Q: A tyrosine whose backbone pairs with a strand of the binder marks this site on the target, an IrrE N-terminal-like domain-containing protein from Megasphaera. The design is an 85-residue minibinder.

Target, possibly one domain of the protein: MPMNVKQIATMTADKYHTHSPFDIADRRGVRIIYSPLKSVLGYYTRYKRIQCIILQEGLPYPLRRFVCAHELGHSICHADLNTQWLKVNTLVSTDRIEREASTFAVELLLPDQILLTYPDSSVEFMAKLSGIPLALMELKKFIQY

Starting binder: SSEPLKALGQMVYEILLNLAKIFGVDDETRKAIEEYEKAGPDNLEAARKLIKASMELTKENGIEVSLSPESREKIKEGLKEFEKQ

The two are predicted to dock like this:
């Protein structure tokens, strides 16, 4: 069955009573480390059975929060994957894994309750409000009844 | 020499340097890091050795990176270039 990332993000926020990826990471025992990265915004790693999110130091808070939520998505949605770093044969699989982590972040940071509070707001306004990069707003699954 | 492969090498270097700082790494990986630092980012042979060392180190460990939109295509091209002999 396909992974329901929206449901996972919703359940995660409910379990920890917060939408803060920093607080959720802390409660899950995932270390957050800031580093003078230049080539990447952040990454998630499980090394010697310890989980870490490494974030580029100096990121503006909205982007830093999104990147943290994205990496947290890897820790929650991809905990059981034995994924080799830089595996060429998995470019399609890598795109799916990245899309799932980005979807987790979008659904965590822009819960449906916020949409109900601002029902007539533009996508651009909602992206700015939530700290989500505008290009990734297409990942938000809006409720249809 | 290829800009995509150089970009990949720099990304790998930054990650491996952090892993070495935080957790320590084996002698082979530490040596590859030091050789890359000495040779500089334009030395493709040092970059290839570093990328190869990263694959061995992370065989049992996952690393998932968040790329800027500008870097994403270049890193994908670097991976393709790395796979060529």
């Amino acid at each position: 069955m396909p992974m329901n990332v929206k449901q996972i993000a919703t359940m995660t926020a409910d379990k920890y009573h917060t939408h803060s990826p920093f607080d959720i990471a802390d409660r899950r025992g995932v270390r957050i480390i800031y580093s003078p990265l230049k080539s990447v915004l952040g990454y998630y790693t499980r090394y010697k059975r310890i989980q870490c999110i490494i974030l580029q130091e100096g990121l503006p808070y909205p982007l830093r929060r999104f990147v943290c939520a994205h990496e947290l998505g890897h820790s929650i949605c991809h905990a059981d994957l034995n994924t080799q770093w830089l595996k060429v044969n998995t470019l399609v699989s890598t795109d799916r894994i990245e899309r799932e982590a980005s979807t987790f972040a979008v659904e965590l940071l822009l819960p449906d309750q916020i949409l109900l509070t601002y029902p007539d707001s533009s996508v651009e306004f909602m992206a700015k409000l939530s700290g989500i990069p505008l290009a990734l707003m297409e990942l938000k699954k809006f409720i249809q009844y | 020499s290829s800009e995509p492969l150089k970009a990949l090498g720099q990304m790998v270097y930054e990650i491996l340097l952090n892993l070495a700082k935080i957790f320590g790494v084996d002698d082979e990986t530490r040596k590859a890091i030091e050789e890359y630092e000495k040779a500089g980012p334009d030395n493709l042979e040092a970059a290839r050795k570093l990328i190869k060392a990263s694959m061995e180190l992370t065989k049992e460990n996952g690393i998932e990176v968040s790329l800027s939109p500008e870097s994403r295509e270049k890193i994908k091209e670097g991976l393709k270039e790395f796979e060529k002999q």

How do they fit together?

A: The binder's short strand runs alongside target G42 to R46, with that tyrosine, Y44, in the middle. Binder helix 1 covers target V40 and Y43, helix 3 meets Y47, and helix 4 forms salt bridges with D95. All structures and outcomes here are computed predictions, and none is a measurement. Each candidate is built on and compared with the baseline, the best design so far.

Q: What does S68L do, in the loop after the binder's strand?

A: It is predicted to be helpful and joins the baseline. The serine has no lasting partner, whereas leucine rests against target L41, plausibly covering a hydrophobic patch. Nearby, binder V65 gains contact with target V40, and binder E64 gains a hydrogen bond to target S93.

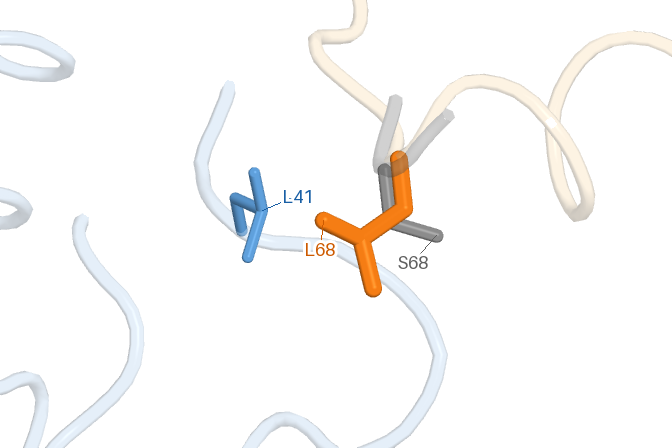
S68L beside target L41, with the old side chain in gray, the new one in orange and the target's residues in blue. Dashes in these pictures mark polar contacts in a single prediction; only those that persist from model to model count as bonds in the text.

Q: And V65I, on the strand itself?

A: This mutation is predicted to be harmful, so valine stays. Isoleucine keeps target V40 and Y43 and adds L91, but binder M11 exchanges target L91 for S39. The extra methyl group may be displacing a useful neighbour.

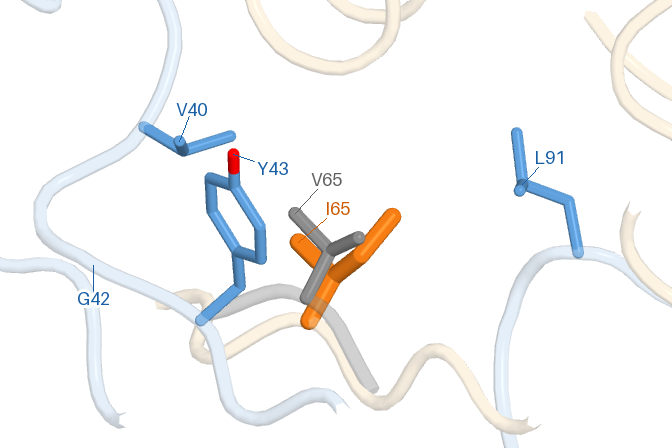
V65I among target V40, Y43 and L91.

Q: How does the strand take I63D/E64W?

A: The pair is predicted to be harmful and is dropped. Aspartate trades the isoleucine's contact with target L91 for a hydrogen bond to T45. Tryptophan loses the glutamate's hydrogen bond to target S93 but spreads over H78, W85, L86 and I97. Placing a charge in a hydrophobic spot could outweigh that coverage, although the two effects cannot be separated.

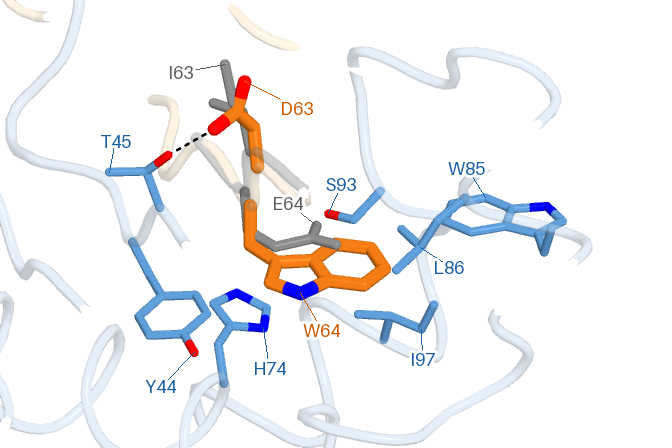
I63D/E64W with target Y44, T45, H74, W85 and I97.

Q: What about I15A in helix 1?

A: It is predicted to be very harmful, and isoleucine remains. Binder I15 lies against target Y43, and with alanine the binder has no reliably predicted placement. A lone methyl group is probably too short to support the helix on that ring.

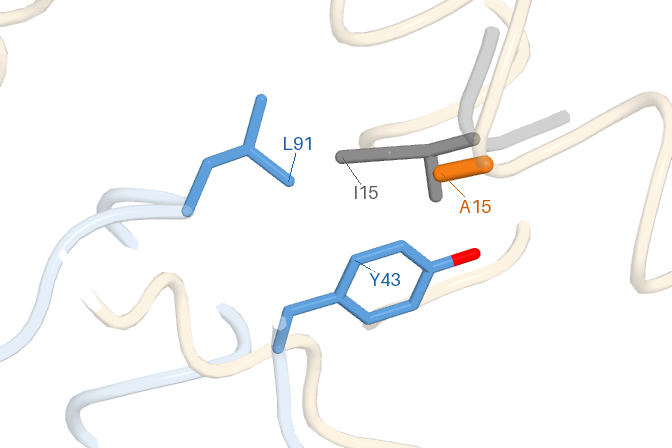
I15A near target Y43 and L91.

Q: What happens when E64K reverses a charge on the strand?

A: The reversal is predicted to be harmful and is not kept. Lysine retains the backbone pairing with target Y44 and contact with Y44 and H74, while the hydrogen bond to S93 disappears. A positive charge may sit poorly beside the target's histidines, but the contacts do not establish a cause.

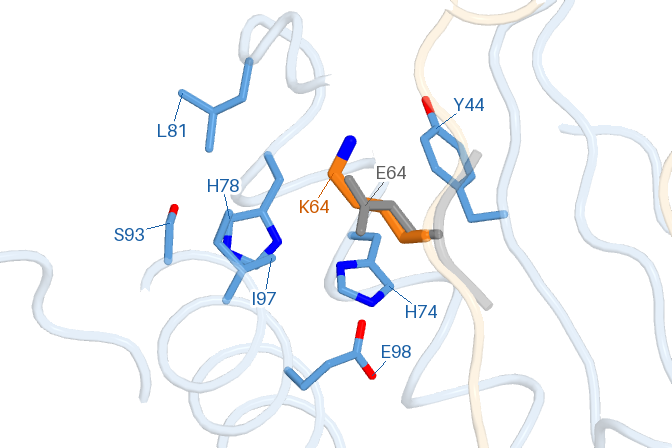
E64K with target Y44, H74, H78, S93 and E98.

Q: How do two loop mutations, G24M/L67F, fare?

A: Together they are predicted to be harmful, so the baseline stands. Binder position 24 only grazes target Y47 and K48 with either residue. Phenylalanine keeps the leucine's contact with target V40 and adds L91, but the binder shifts, and its N61 and G62 lose hydrogen bonds to target K48 and T45. The ring may be too bulky, or the other loop may need glycine's flexibility.

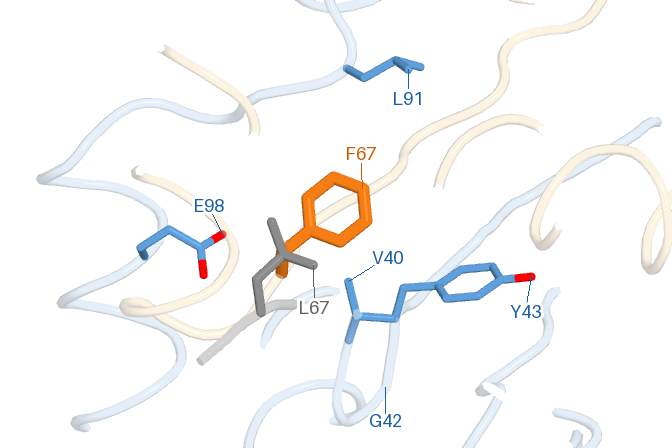
L67F near target V40, Y43 and L91, with the old binder laid onto the new pose.

Q: Does Q10K in helix 1 change anything?

A: It is predicted to be harmless, with no real gain, and is not carried forward. Glutamine only brushes target S39 and lysine finds no stable partner, so little seems to depend on this side chain.

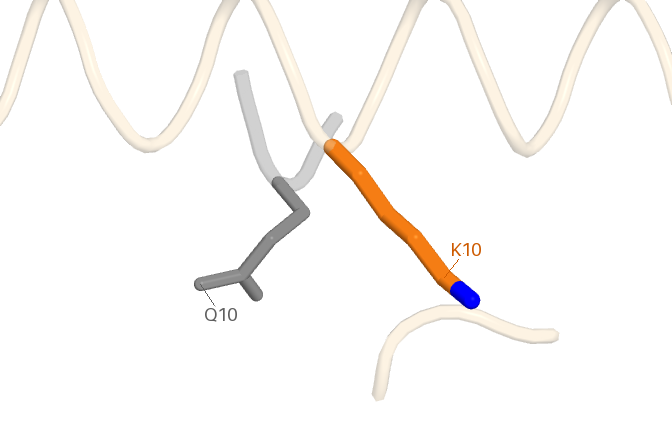
Q10K, with no target residue close enough to be drawn.

Q: And L67K, just past the strand?

A: That candidate is predicted to be severely harmful and is discarded. Leucine sits against target V40, while the lysine version yields no trustworthy arrangement of the complex. The likely difficulty is the cost of taking a charged group out of water and setting it against a hydrophobic surface.

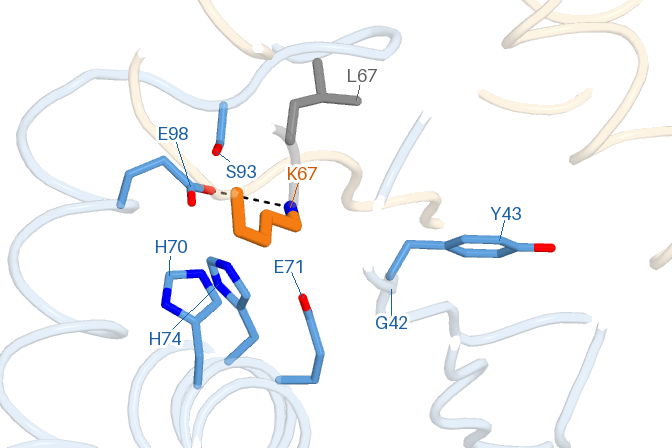
L67K with target Y43, H70, E71, H74 and E98.

Q: What comes of M11K/V65I, spanning helix 1 and the strand?

A: The combination is predicted to be very harmful, and neither mutation is kept. Lysine gives up the methionine's contacts with target V40 and L91 for a hydrogen bond to the S39 backbone. Binder I65 now only skims the target, and binder G62 loses its pairing with target R46. Since V65I alone does less damage, M11K probably adds to the harm by removing hydrophobic support.

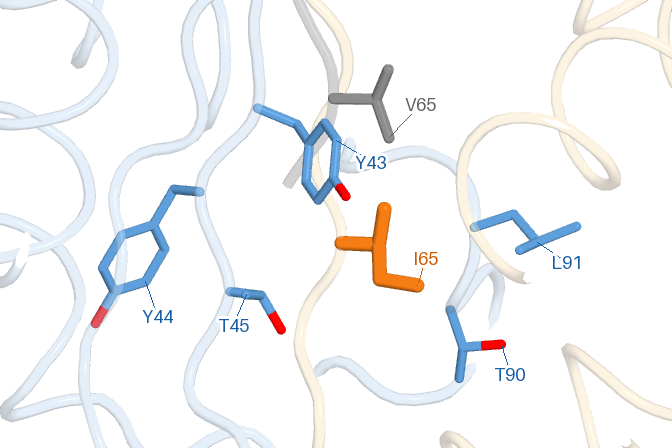
V65I near target Y43, Y44 and L91, with the old binder laid onto the new pose.

Q: What about V25I, in the loop after helix 1?

A: It is predicted to be harmful, so valine stays. Either residue makes only glancing contact with target Y47. Hydrogen bonds from binder N61 to target K48 and from binder S66 to target H70 disappear, but the local contacts do not explain why.

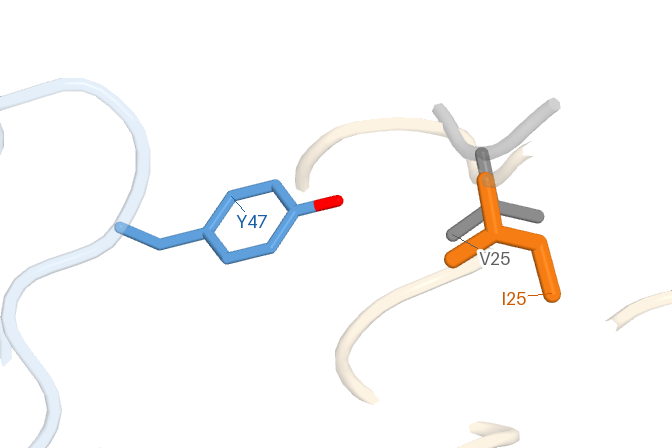
V25I beside target Y47.

Q: How does helix 1 respond to N18S?

A: This mutation is predicted to be helpful and enters the baseline. Serine keeps the asparagine's hydrogen bond to target S35 and also touches and hydrogen-bonds to Y43. Binder L19 and I63 reach that tyrosine too, and binder E14 bonds to the backbone of target V40. The shorter side chain may let the helix settle closer.

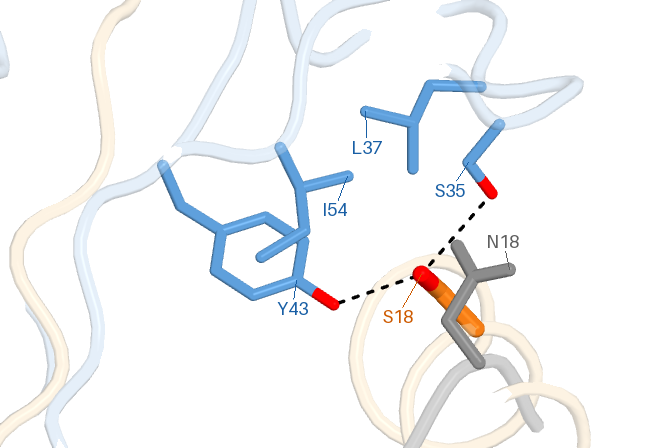
N18S with target S35, L37, Y43 and I54.

Q: What if E64Q removes the charge from the strand?

A: The swap is predicted to be harmless but no improvement, so glutamate remains. Glutamine keeps the backbone pairing with target Y44 and the contact with H74. It avoids the like charge of target E98 but loses the S93 hydrogen bond and the packing against Y44, changes that may roughly cancel.

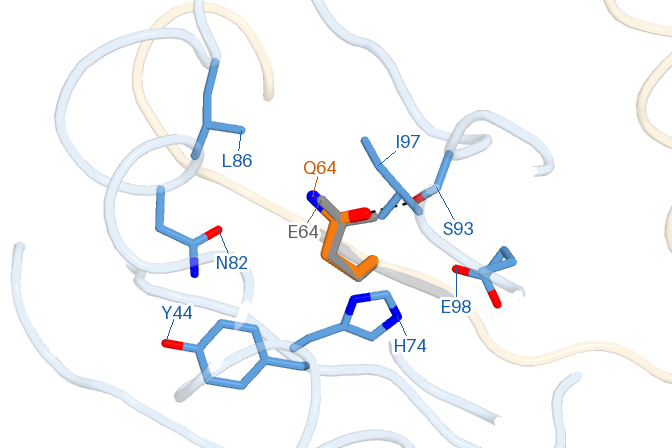
E64Q with target Y44, H74, S93 and E98.

Q: And E64Y/L67V, in the strand and the following loop?

A: This pair is predicted to be very helpful, and both mutations pass into the baseline. Tyrosine keeps target Y44 and H74, adds H78, T90 and I97, and hydrogen-bonds to the H78 backbone in place of S93. The repulsion from target E98 also goes. Valine holds target V40 as leucine does, although binder L68 lets go of target L41. An aromatic ring with a polar tip plausibly suits this partly polar pocket, but the valine's share of the gain is not isolated.

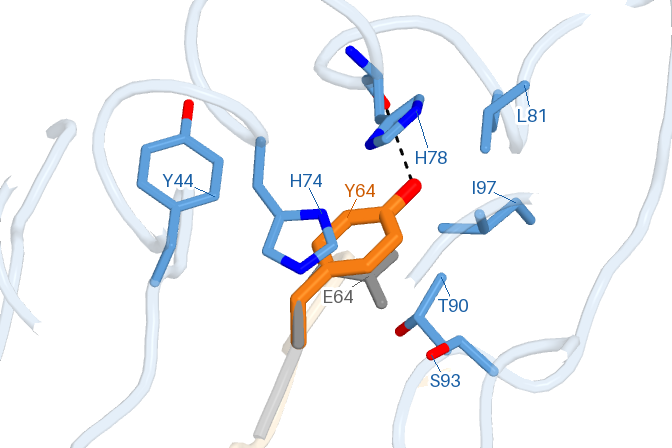
E64Y among target Y44, H74, H78, T90 and I97.

Q: What does S54V/Y64Q do, in helix 3 and the strand?

A: It is predicted to be strongly harmful, leaving the baseline unchanged. Valine makes firmer contact with target L91 than serine does, but glutamine retains only H74 and the Y44 backbone pairing. Binder E14 and I15 also lose their packing against target V40. Emptying the tyrosine's pocket is the likelier cause, though S54V may contribute.

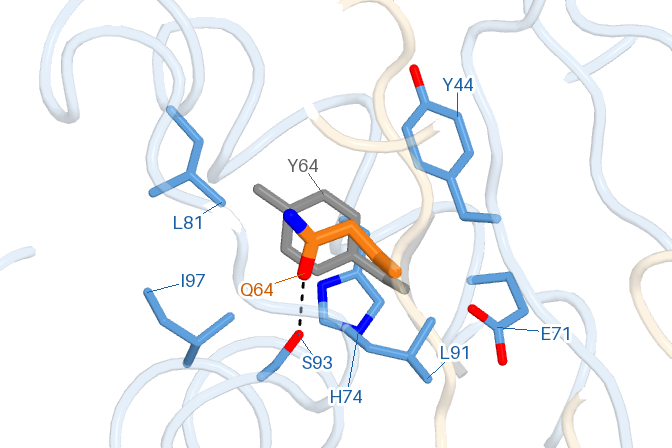
Y64Q with target Y44, H74, L91 and I97.

Q: How about E60A/S66M, also in helix 3 and the strand?

A: These are predicted to be harmless, about level with the baseline, and are not adopted. Binder position 60 goes from no regular contact to a faint one with target N82. Methionine preserves the backbone pairing with target L41 and G42, replacing the serine's hydrogen bonds to H70 and E71 with packing against target L41, F66, V67 and H70. The exchange appears roughly even.

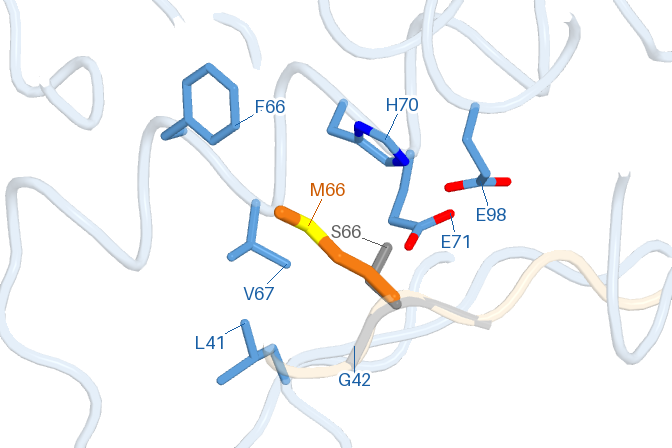
S66M with target L41, F66, V67, H70 and E71.

Q: And I22F/I63L, in helix 1 and the strand?

A: The candidate is predicted to be harmful, so both isoleucines stay. Phenylalanine keeps target I33 but loses I54. Leucine keeps target Y43 but loses the L91 contact and the backbone's hydrogen bonds with T90 and L91. Both replacements are hydrophobic, which suggests that shape matters, though neither can be blamed alone.

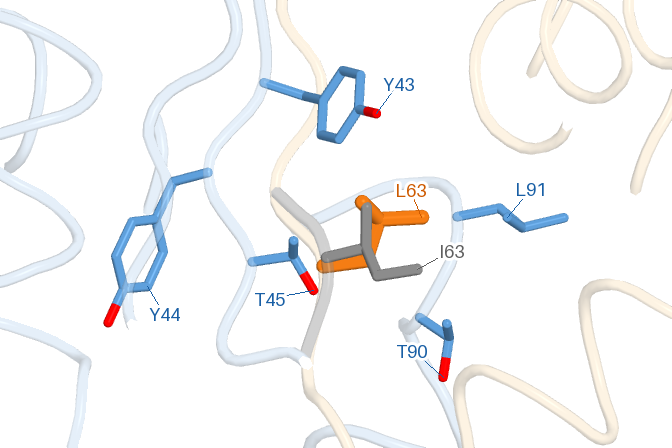
I63L with target Y43, T90 and L91.

Q: Which design comes out best overall?

A: The one carrying N18S/E64Y/L67V/S68L. It is predicted to be far better than the start, and its interface is modelled with confidence.

Final binder: SSEPLKALGQMVYEILLSLAKIFGVDDETRKAIEEYEKAGPDNLEAARKLIKASMELTKENGIYVSVLPESREKIKEGLKEFEKQ

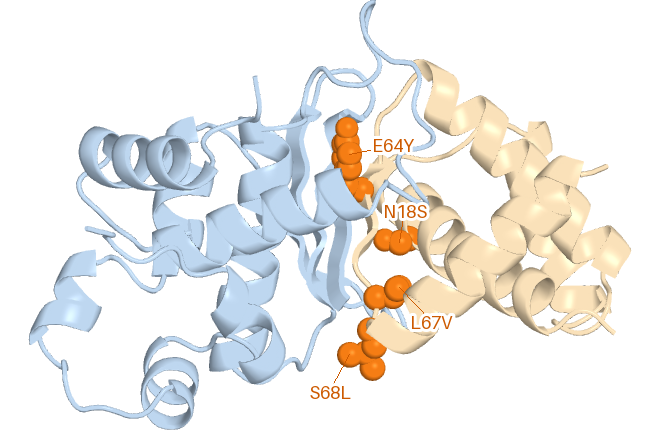
The whole final complex, with the target in pale blue, the binder in pale orange and the side chains that differ from the start as orange spheres.

Q: What does this target want from a binder?

A: The predictions favor backbone pairing from binder G62, Y64 and S66 to the target strand running from L41 to R46. At binder position 64 they favor tyrosine, seen together with V67, reaching target H74, H78 and I97. Compact, branched hydrophobic residues at binder 63, 65 and 67 cover target V40, Y43 and L91, while binder 66 accepts serine or methionine. Leucine is favored at binder 68, although its contact does not persist.

In helix 1, the predictions favor hydrophobic M11, I15 and I22, with a small polar S18 facing target S35 and Y43. Binder R72 and K76 supply salt bridges to target D95, though no candidate tests them. The binder changes to avoid are alanine at 15, lysine at 64 or 67, and isoleucine at 25 or 65. Charges at 11 and 63 also look unfavorable, on the weaker evidence of paired mutations.